# Side-chain swaps in a nanobody against a La-related protein 7 homolog

The target was the HTH La-type RNA-binding domain of the La-related protein 7 homolog from Euplotes aediculatus.

Target sequence: SKSPSLTIPKLQKQLEFYFSDANLYNDSFLRKLVLKSGEQRVEIETLLMFKKIRSLLKEHYGENYLILKANNDEYIKFICECVKGSRYIRLTKDKLAIKRKKKFDNRT

Starting nanobody, numbered sequentially rather than by an antibody scheme: EVQLVESGGGVVQPGGSLRLSCAASGFTSDGLLHYWYRQAAGIERELIASILGDGDKDYVKSVKGRFTISRDNSENTMYLQMNSLRAEDTGLYYCAKKEFRLFGSRGPSRRRTDYWGQGTLVTVSS

This is the structural model for those sequences.
């Protein structure tokens, strides 16, 4: 059965993976986004373009997905809920972007 | 200059079909999100269909199965095929495009940019 809480942990885990050392060393696109900002922040609106993120949002919202996509603020609020409690990632003060709790060190 | 120009609207009987076109020009990136909206008299604009850069399509329940959004990347044109039209489909139809700015020459810009056409009228009557 589905409940609202089932998507939250799945989305948190997916976001933690994206920001993991392993993923950032292997995913040059996301690594460039992290490194181009002095804060090492990635905008939540950018994450909405990832297929896995959209798939999880579609799973959660069902028939309401298209309407909510046009109102990105609702998706942003939901992503913020999914970040809360993570040991690895956090929200920026404006709640529009995600950062790692530890800075990414790109020295290899 | 960034432009979106809709065409293909007209008068049609219930059960009929129309194909709307949206020609886009002046964009510096292939759009990530492309939308069709409609607006009936006295009502707020309603998002009815979307297509993403990877081809992913979504529809509101009231048009699903009757309308098909598509895109011709070689001509930078988006289409809305409307079949089995009903009186309640009457309205002004707009295409729209959203772009996210990831980087800029003077630093990153967080601002989302929405672009709209002028609309094309669809009348389903009698």
């Amino acid at each position: 059965s589905k409940s609202p809480s089932l998507t939250i942990p799945k989305l948190q885990k997916q976001l933690e993976f994206y920001f993991s050392d392993a993923n950032l060393y292997n995913d040059s696109f996301l690594r460039k986004l992290v490194l181009k900002s002095g804060e090492q922040r990635v905008e939540i609106e950018t994450l909405l373009m990832f297929k896995k993120i959209r798939s999880l949002l579609k799973e959660h919202y069902g028939e309401n997905y298209l309407i909510l996509k046009a109102n990105n603020d609702e998706y942003i609020k939901f992503i913020c809920e999914c970040v809360k409690g993570s040991r690895y990632i956090r929200l920026t003060k404006d709640k529009l972007a995600i950062k790692r709790k530890k800075k990414f060190d790109n020295r290899t | 200059e960034v432009q979106l120009v809709e065409s293909g609207g007209g008068v049609v009987q219930p059960g009929g079909s129309l194909r709307l076109s949206c020609a886009a020009s002046g964009f510096t990136s292939d759009g990530l999100l492309h939308y069709w909206y409609r607006q009936a008299a006295g009502i707020e604009r309603e998002l009815i269909a979307s297509i993403l850069g990877d081809g992913d399509k979504d529809y509101v329940k009231s048009v699903k199965g009757r309308f098909t959004i598509s895109r011709d990347n070689s001509e930078n044109t988006m289409y809305l095929q409307m079949n089995s039209l009903r009186a309640e489909d009457t309205g002004l139809y707009y295409c729209a495009k959203k772009e996210f700015r990831l980087f800029g020459s003077r630093g990153p810009s967080r601002r989302r940019t929405d672009y709209w056409g002028q609309g094309t009228l669809v009348t389903v009557s009698s």

All structures and outcomes below were predicted computationally, and none was checked by experiment.

## D58N

Binder Asp58, in CDR2, formed a salt bridge with target Lys58 and lay against Tyr65 and Leu66. With asparagine there, the variant ranked lower than the starting design. It could not be placed reliably, suggesting that the negative charge helped anchor this loop.

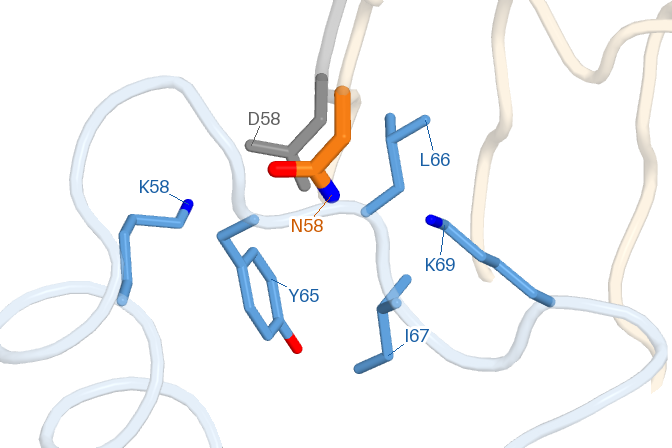
D58N near target Lys58, Tyr65 and Leu66, with the old side chain gray, the new one orange and target residues blue. Throughout, dashed lines are the polar contacts of just the one model drawn; some don't hold up in repeat predictions, and the text doesn't count them.

## D56E

Binder Asp56, also in CDR2, paired with target Arg54 and Lys58. Lengthening it to glutamate lowered computed binding slightly. The charge was preserved, and with the binding geometry uncertain, the cause remained unclear.

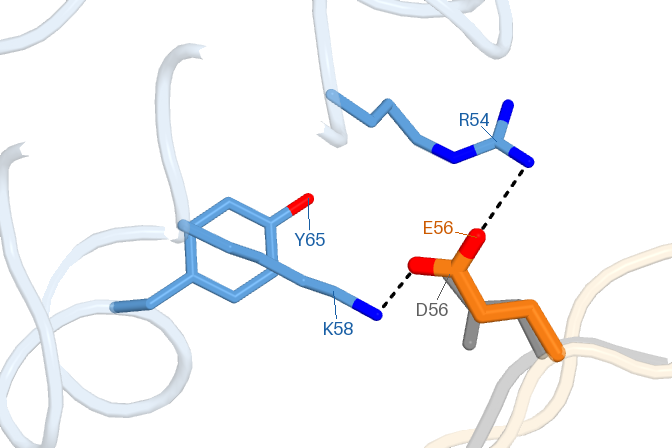
D56E beside target Arg54, Lys58 and Tyr65.

## R112T

Threonine replaced the binder's CDR3 Arg112, a salt-bridge partner of target Glu45. The variant ranked lower and gave no dependable complex. Loss of the charge pair may have mattered in this background.

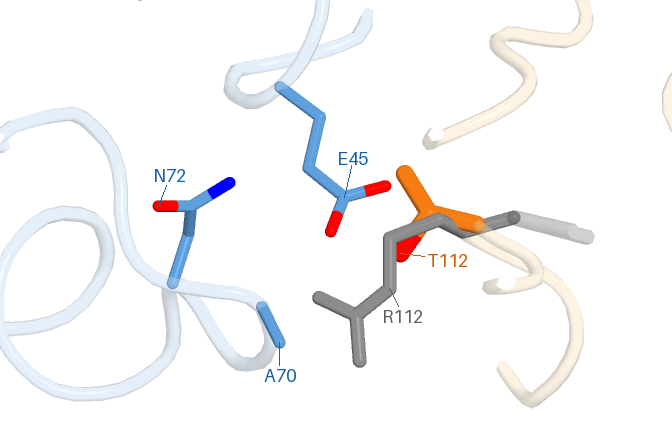
R112T with target Glu45, Ala70 and Asn72.

## F100I

Binder Phe100, in CDR3, rested on target Glu45 and Met49. Computed binding went up with isoleucine, and this variant became the incumbent. Ile100 touched target Glu45 and Thr46, while binder Lys98 gained contacts with Glu45 and Asn72. The smaller, branched side chain perhaps let the loop settle better, although binder Arg112 lost its salt bridge.

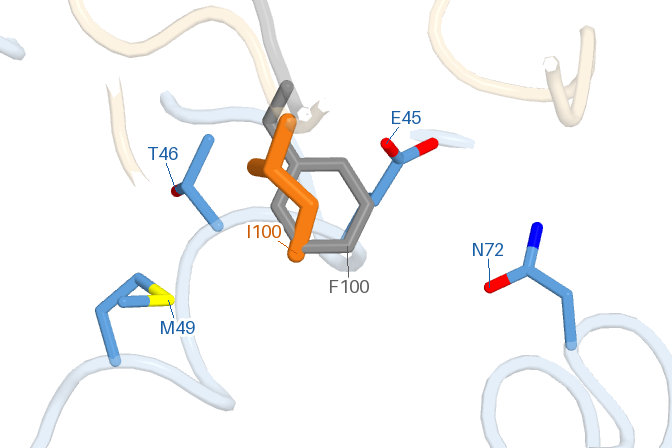
F100I among target Glu45, Thr46 and Met49.

## R101P+R112S

In the binder's CDR3, Arg101 only grazed target Lys36 and Thr46, and Arg112 grazed target Asn72. Swapping both left the ranking essentially unchanged, so the incumbent stayed. Pro101 met target Glu43 and made a backbone hydrogen bond to Thr46, and Ser112 hydrogen-bonded to target Glu45. Contacts lost by binder Lys98 and Leu102 may have offset these gains.

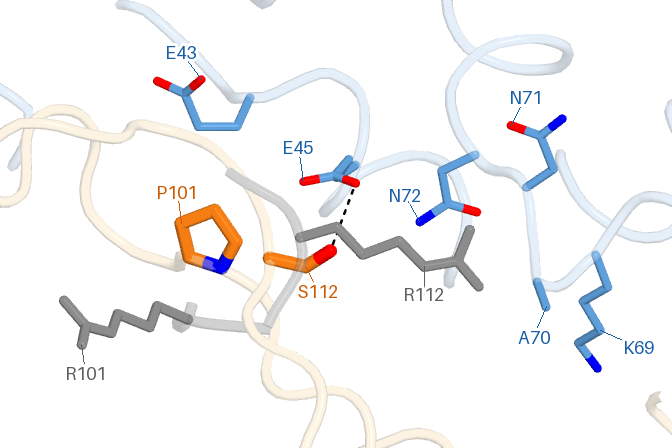
R101P+R112S near target Glu43, Glu45 and Asn72.

## L52V

Binder Leu52, in CDR2, leaned on target Arg54. Shortening it to valine sent computed binding down. Val52 touched target Met49, Arg54 and Ile67, but binder Ser50 and Asp58 lost their polar links to target Lys69. The cost may have come from that rearrangement more than from valine's own packing.

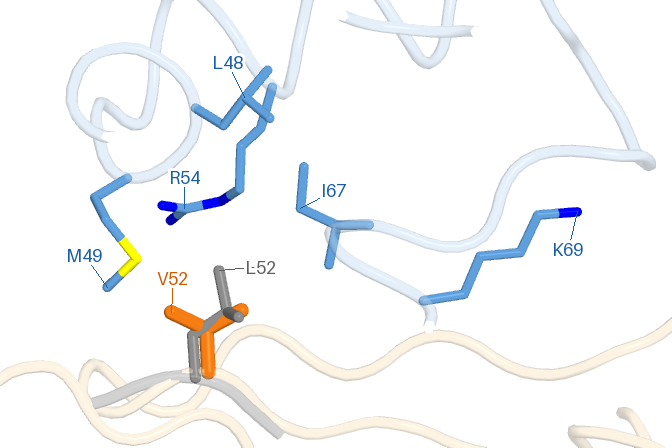
L52V with target Met49, Arg54, Ile67 and Lys69.

## G31F+D56E

Binder Gly31, in CDR1, scarcely reached target Met49, while binder Asp56 bridged target Arg54 and Lys58. The double swap ranked higher and was carried forward. Phe31 packed against target Met49, and Glu56 kept both bridges while adding one to target Lys69 and a hydrogen bond to Tyr65. Covering methionine with an aromatic ring was a plausible benefit, given that D56E alone had not helped, but G31F was not tested separately.

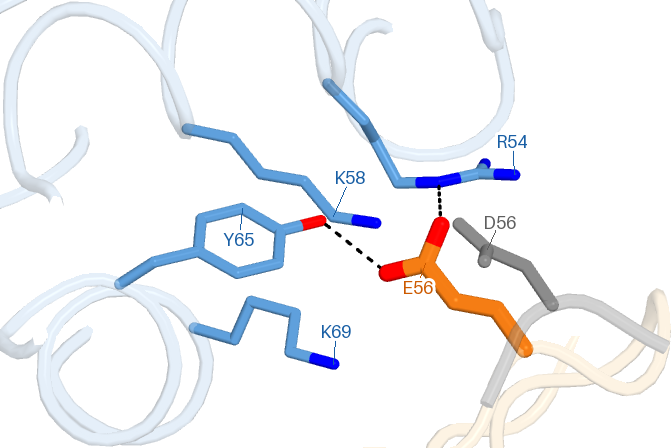
D56E amid target Arg54, Lys58, Tyr65 and Lys69.

## F31D+P108W

Binder Phe31 covered target Met49, whereas Pro108 in CDR3 had no persistent partner. With aspartate and tryptophan in their places, computed binding fell sharply, and no reliable arrangement emerged. A charge on a nonpolar patch, a bulky ring replacing a loop-stiffening proline, or both could have been responsible.

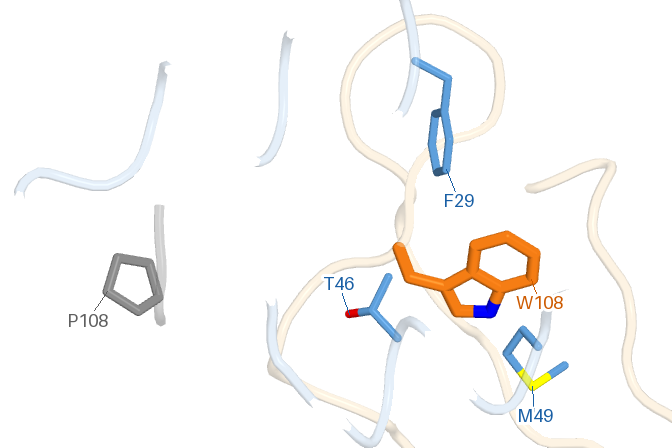
P108W, with the old binder overlaid on the new pose and target Phe29, Thr46 and Met49 drawn.

## L32Y+L52V+K98R+R112S

Binder Leu32 (CDR1) and Arg112 lacked steady contacts, Leu52 lay against target Arg54 and Lys69, and Lys98 (CDR3) hydrogen-bonded to target Asn72. The variant ranked slightly higher and became the incumbent. Arg98 bonded to the target backbone at Lys69 and Ala70, Ser112 bonded to target Glu45, and binder Arg111 paired with target Asp73. Tyr32 found no stable partner, and Val52 made only glancing contact. The new polar links in CDR3 may have outweighed the thinner CDR2 packing, though no single swap could be credited.

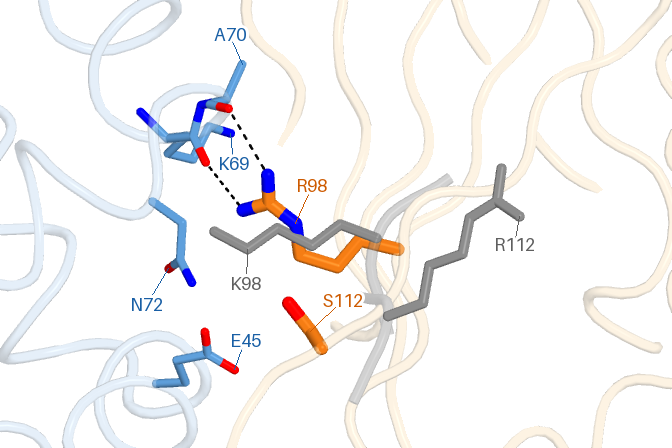
K98R+R112S with target Glu45, Lys69, Ala70 and Asn72.

## F103M+R111N

In CDR3, binder Phe103 sat on target Lys32 and Leu33, and binder Arg111 bridged to target Asp73. Computed binding held about level after the swaps, which were not kept. Met103 touched target Lys36, while Asn111 contacted target Glu43 and hydrogen-bonded to Glu45 and Thr46, apparently an even trade.

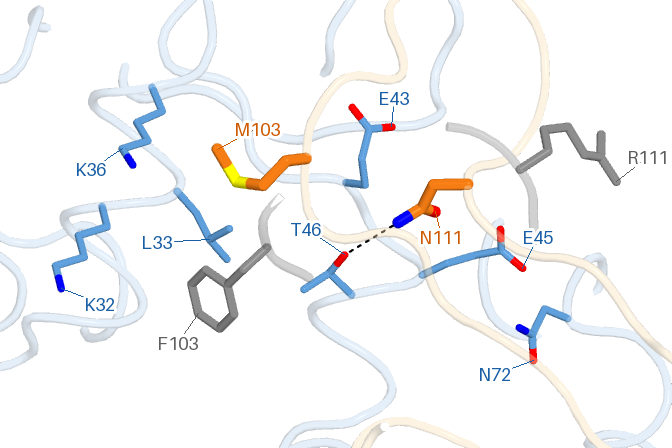
F103M+R111N near target Leu33, Lys36, Glu45 and Thr46.

## L33T

Binder Leu33, in CDR1, brushed target Lys69. Threonine raised computed binding and was retained. Thr33 itself made only faint contact with target Met49 and Lys69, but binder Phe31 now also reached target Phe29 and Thr46. The effect was probably indirect, with a smaller neighbor allowing the ring to seat more fully.

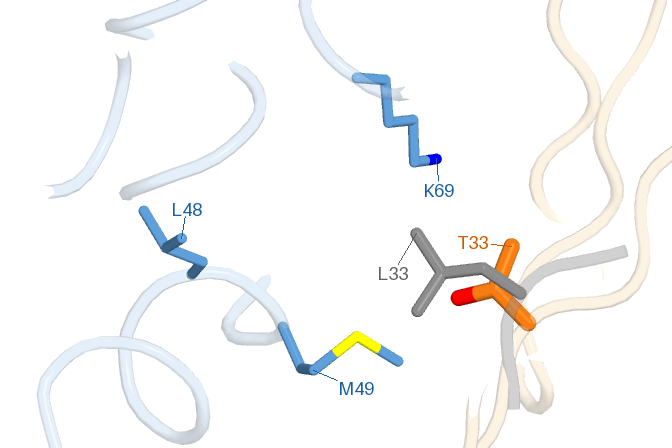
L33T beside target Leu48, Met49 and Lys69.

## T33I+V52L+S112R+D114I

Binder Thr33 skimmed target Met49 and Lys69, Val52 touched target Arg54, Ser112 bonded to target Glu45, and Asp114 (CDR3) had no regular partner. The variant roughly tied with the incumbent and was set aside. The nanobody shifted, with Ile33 and Leu52 both against target Lys69. This packing may have balanced the loss of the Glu45 hydrogen bonds and of binder Phe31's newly gained contacts.

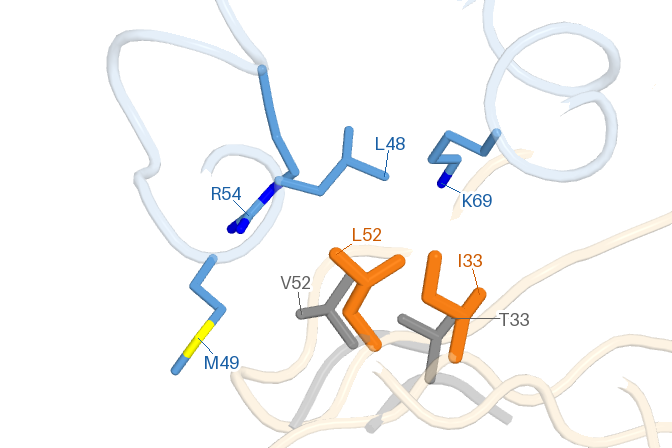
T33I+V52L with target Met49, Arg54 and Lys69.

## E56D

Binder Glu56 formed salt bridges with target Arg54 and Lys58. Returning to aspartate made no appreciable difference to the ranking, and glutamate stayed. Asp56 kept both bridges, suggesting that either length of acid sufficed in this background.

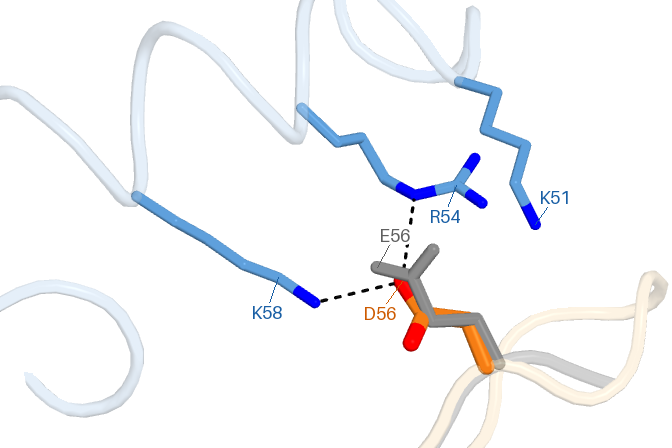
E56D near target Lys51, Arg54 and Lys58.

## Y32I+E56D

The same reversion at the Arg54 and Lys58 site was combined with a swap of binder Tyr32, which lightly touched target Met49. Computed binding went down. Asp56 kept its bridges, and Ile32 had no lasting contact. Because E56D alone had been neutral, Y32I was the likelier cause, although the contacts did not clearly explain why.

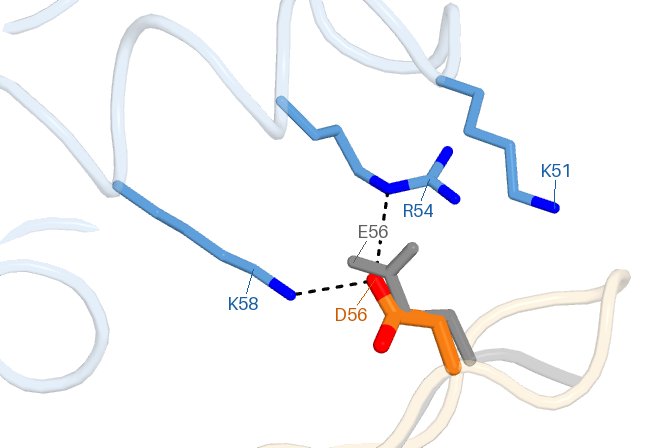
The E56D swap of this pair, with target Lys51, Arg54 and Lys58.

## R110Y+R111A

In CDR3, binder Arg110 bridged to target Asp94 and lay against Glu43 and the like-charged Arg41. Binder Arg111 paired with target Glu45 and Asp73 and touched Leu96. Without these arginines, the variant ranked lower. Tyr110 contacted target Glu43 and hydrogen-bonded to Glu45, while Ala111 engaged nothing steadily. Neutral side chains probably complemented this acidic surface less well.

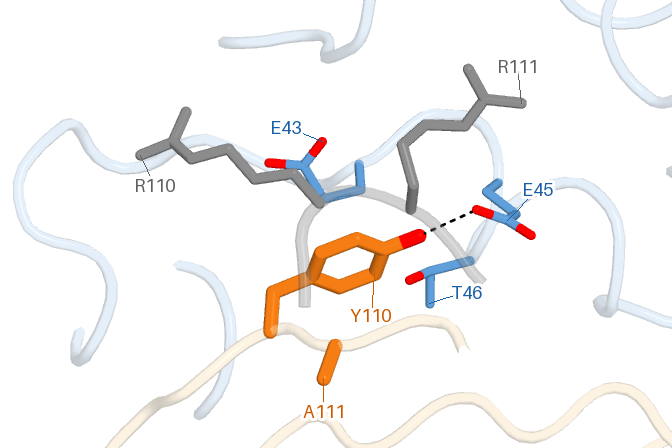
R110Y+R111A near target Glu43, Glu45 and Thr46, with the old binder overlaid on the new pose.

## V52F+D54E+R98E+I100L

In the binder's CDR2, Val52 touched target Arg54 and Asp54 formed a salt bridge with it. In CDR3, Arg98 bonded to target Lys69, Ala70 and Asn72, and Ile100 rested on target Glu45 and Met49. The variant ranked far below the incumbent, and its placement was unresolved. Charge reversal at position 98 and crowding at 52 were plausible causes, but the swaps could not be separated.

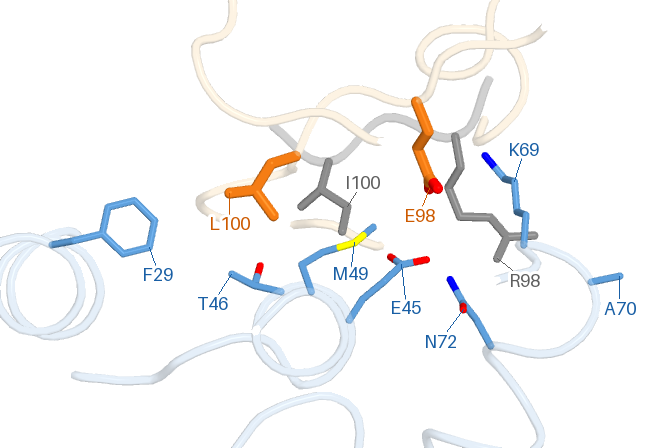
R98E+I100L with target Glu45, Met49, Lys69 and Asn72.

## F103Y

Binder Phe103 nestled against target Phe29, Lys32, Leu33 and Lys36. Adding a hydroxyl left computed binding much as it was, and the incumbent stood. Tyr103 kept these partners except Phe29, so the site appeared to accept either ring.

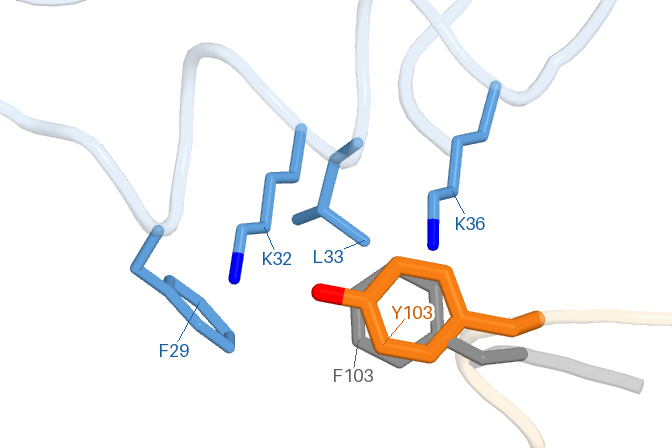
F103Y among target Phe29, Lys32, Leu33 and Lys36.

## V52W+E56W

Tryptophans replaced binder Val52, which touched target Arg54, and Glu56, which bridged target Arg54 and Lys58. A large drop in computed binding followed. Trp52 lay against target Met49, Arg54 and Lys69, and Trp56 against target Lys51, Arg54 and Ser55. The added packing presumably could not make up for the lost salt bridges and binder Ser50's lost hydrogen bond to target Lys69.

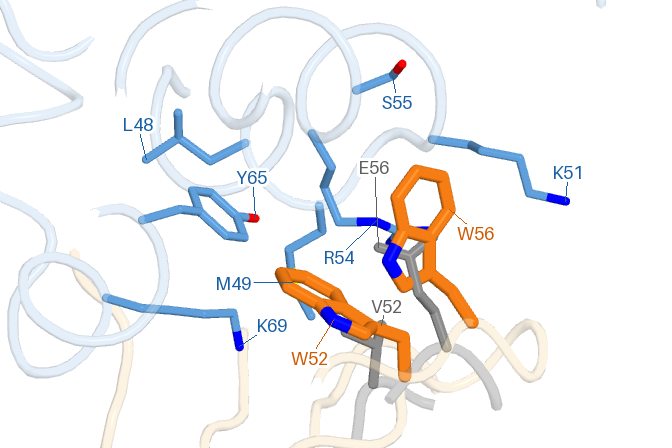
V52W+E56W with target Met49, Lys51, Arg54 and Lys69.

## G53F+S105D

Neither binder Gly53 (CDR2) nor Ser105 (CDR3) had a consistent target contact. The variant ranked higher and replaced the incumbent. Phe53 packed against target Met49, Asp105 remained unengaged, and binder Asp58 gained a salt bridge to target Lys69. Further burial of the methionine was a likely explanation, although neither swap was tried alone.

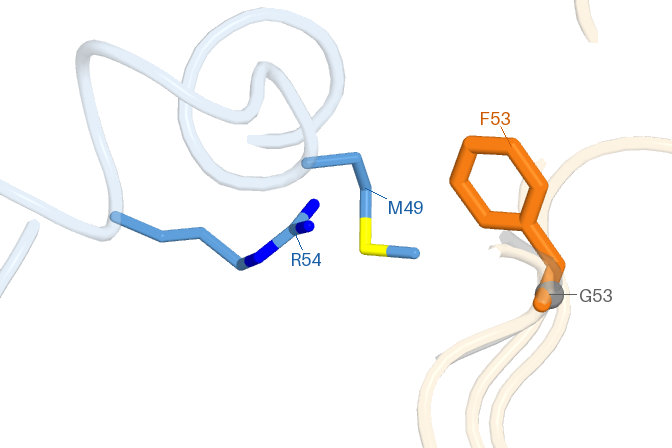
G53F beside target Met49 and Arg54.

## G31F+L32Y+L33T+L52V+G53F+D56E+K98R+F100I+S105D+R112S

With these accumulated swaps, that incumbent was the best design overall and ranked far above the starting nanobody.

Final sequence: EVQLVESGGGVVQPGGSLRLSCAASGFTSDFYTHYWYRQAAGIERELIASIVFDGEKDYVKSVKGRFTISRDNSENTMYLQMNSLRAEDTGLYYCAKREIRLFGDRGPSRRSTDYWGQGTLVTVSS

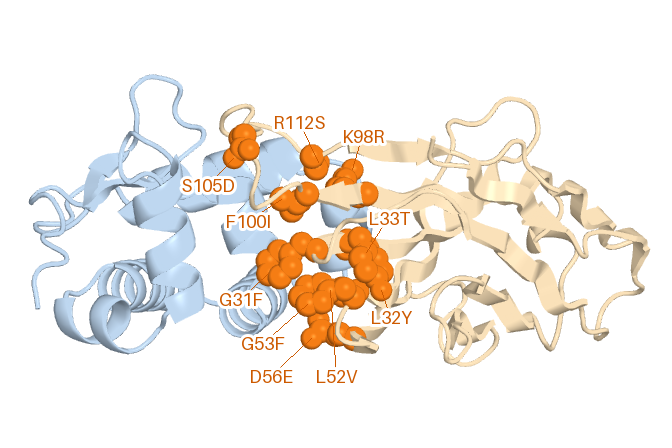
The final complex, with the target pale blue, the binder pale orange and side chains that differ from the start as orange spheres.

The predictions favored a nonpolar center flanked by complementary charges. In the confidently modelled final interface, binder Phe31, Phe53 and Ile100 surrounded target Met49, and binder Leu102 and Phe103 covered target Phe29 and Leu33. Isoleucine was preferred to phenylalanine at binder position 100 and threonine to leucine at 33, while 103 also tolerated tyrosine. The nanobody's framework residues Tyr37, Leu47 and Val60 packed around target Leu66 and Ala70, but were never varied.

On one flank, the models favored acids at binder positions 54, 56 and 58, facing target Arg54, Lys58 and Lys69, with binder Ser50 hydrogen-bonding to Lys69. On the other, they favored binder Arg98 against the target backbone, and Arg110, Arg111 and Ser112 along the acidic surface formed by target Glu43, Glu45, Asp73 and Asp94. A hydrogen-bonding asparagine at 111 was tolerated in one combination.

The changes to avoid, by these predictions, were neutralizing binder Asp58, removing Arg110 and Arg111 together, and probably trading Tyr32 for isoleucine. The largest losses in computed binding came from combined swaps that included an acid at binder position 31 or 98, or a large aromatic at 52 or 56.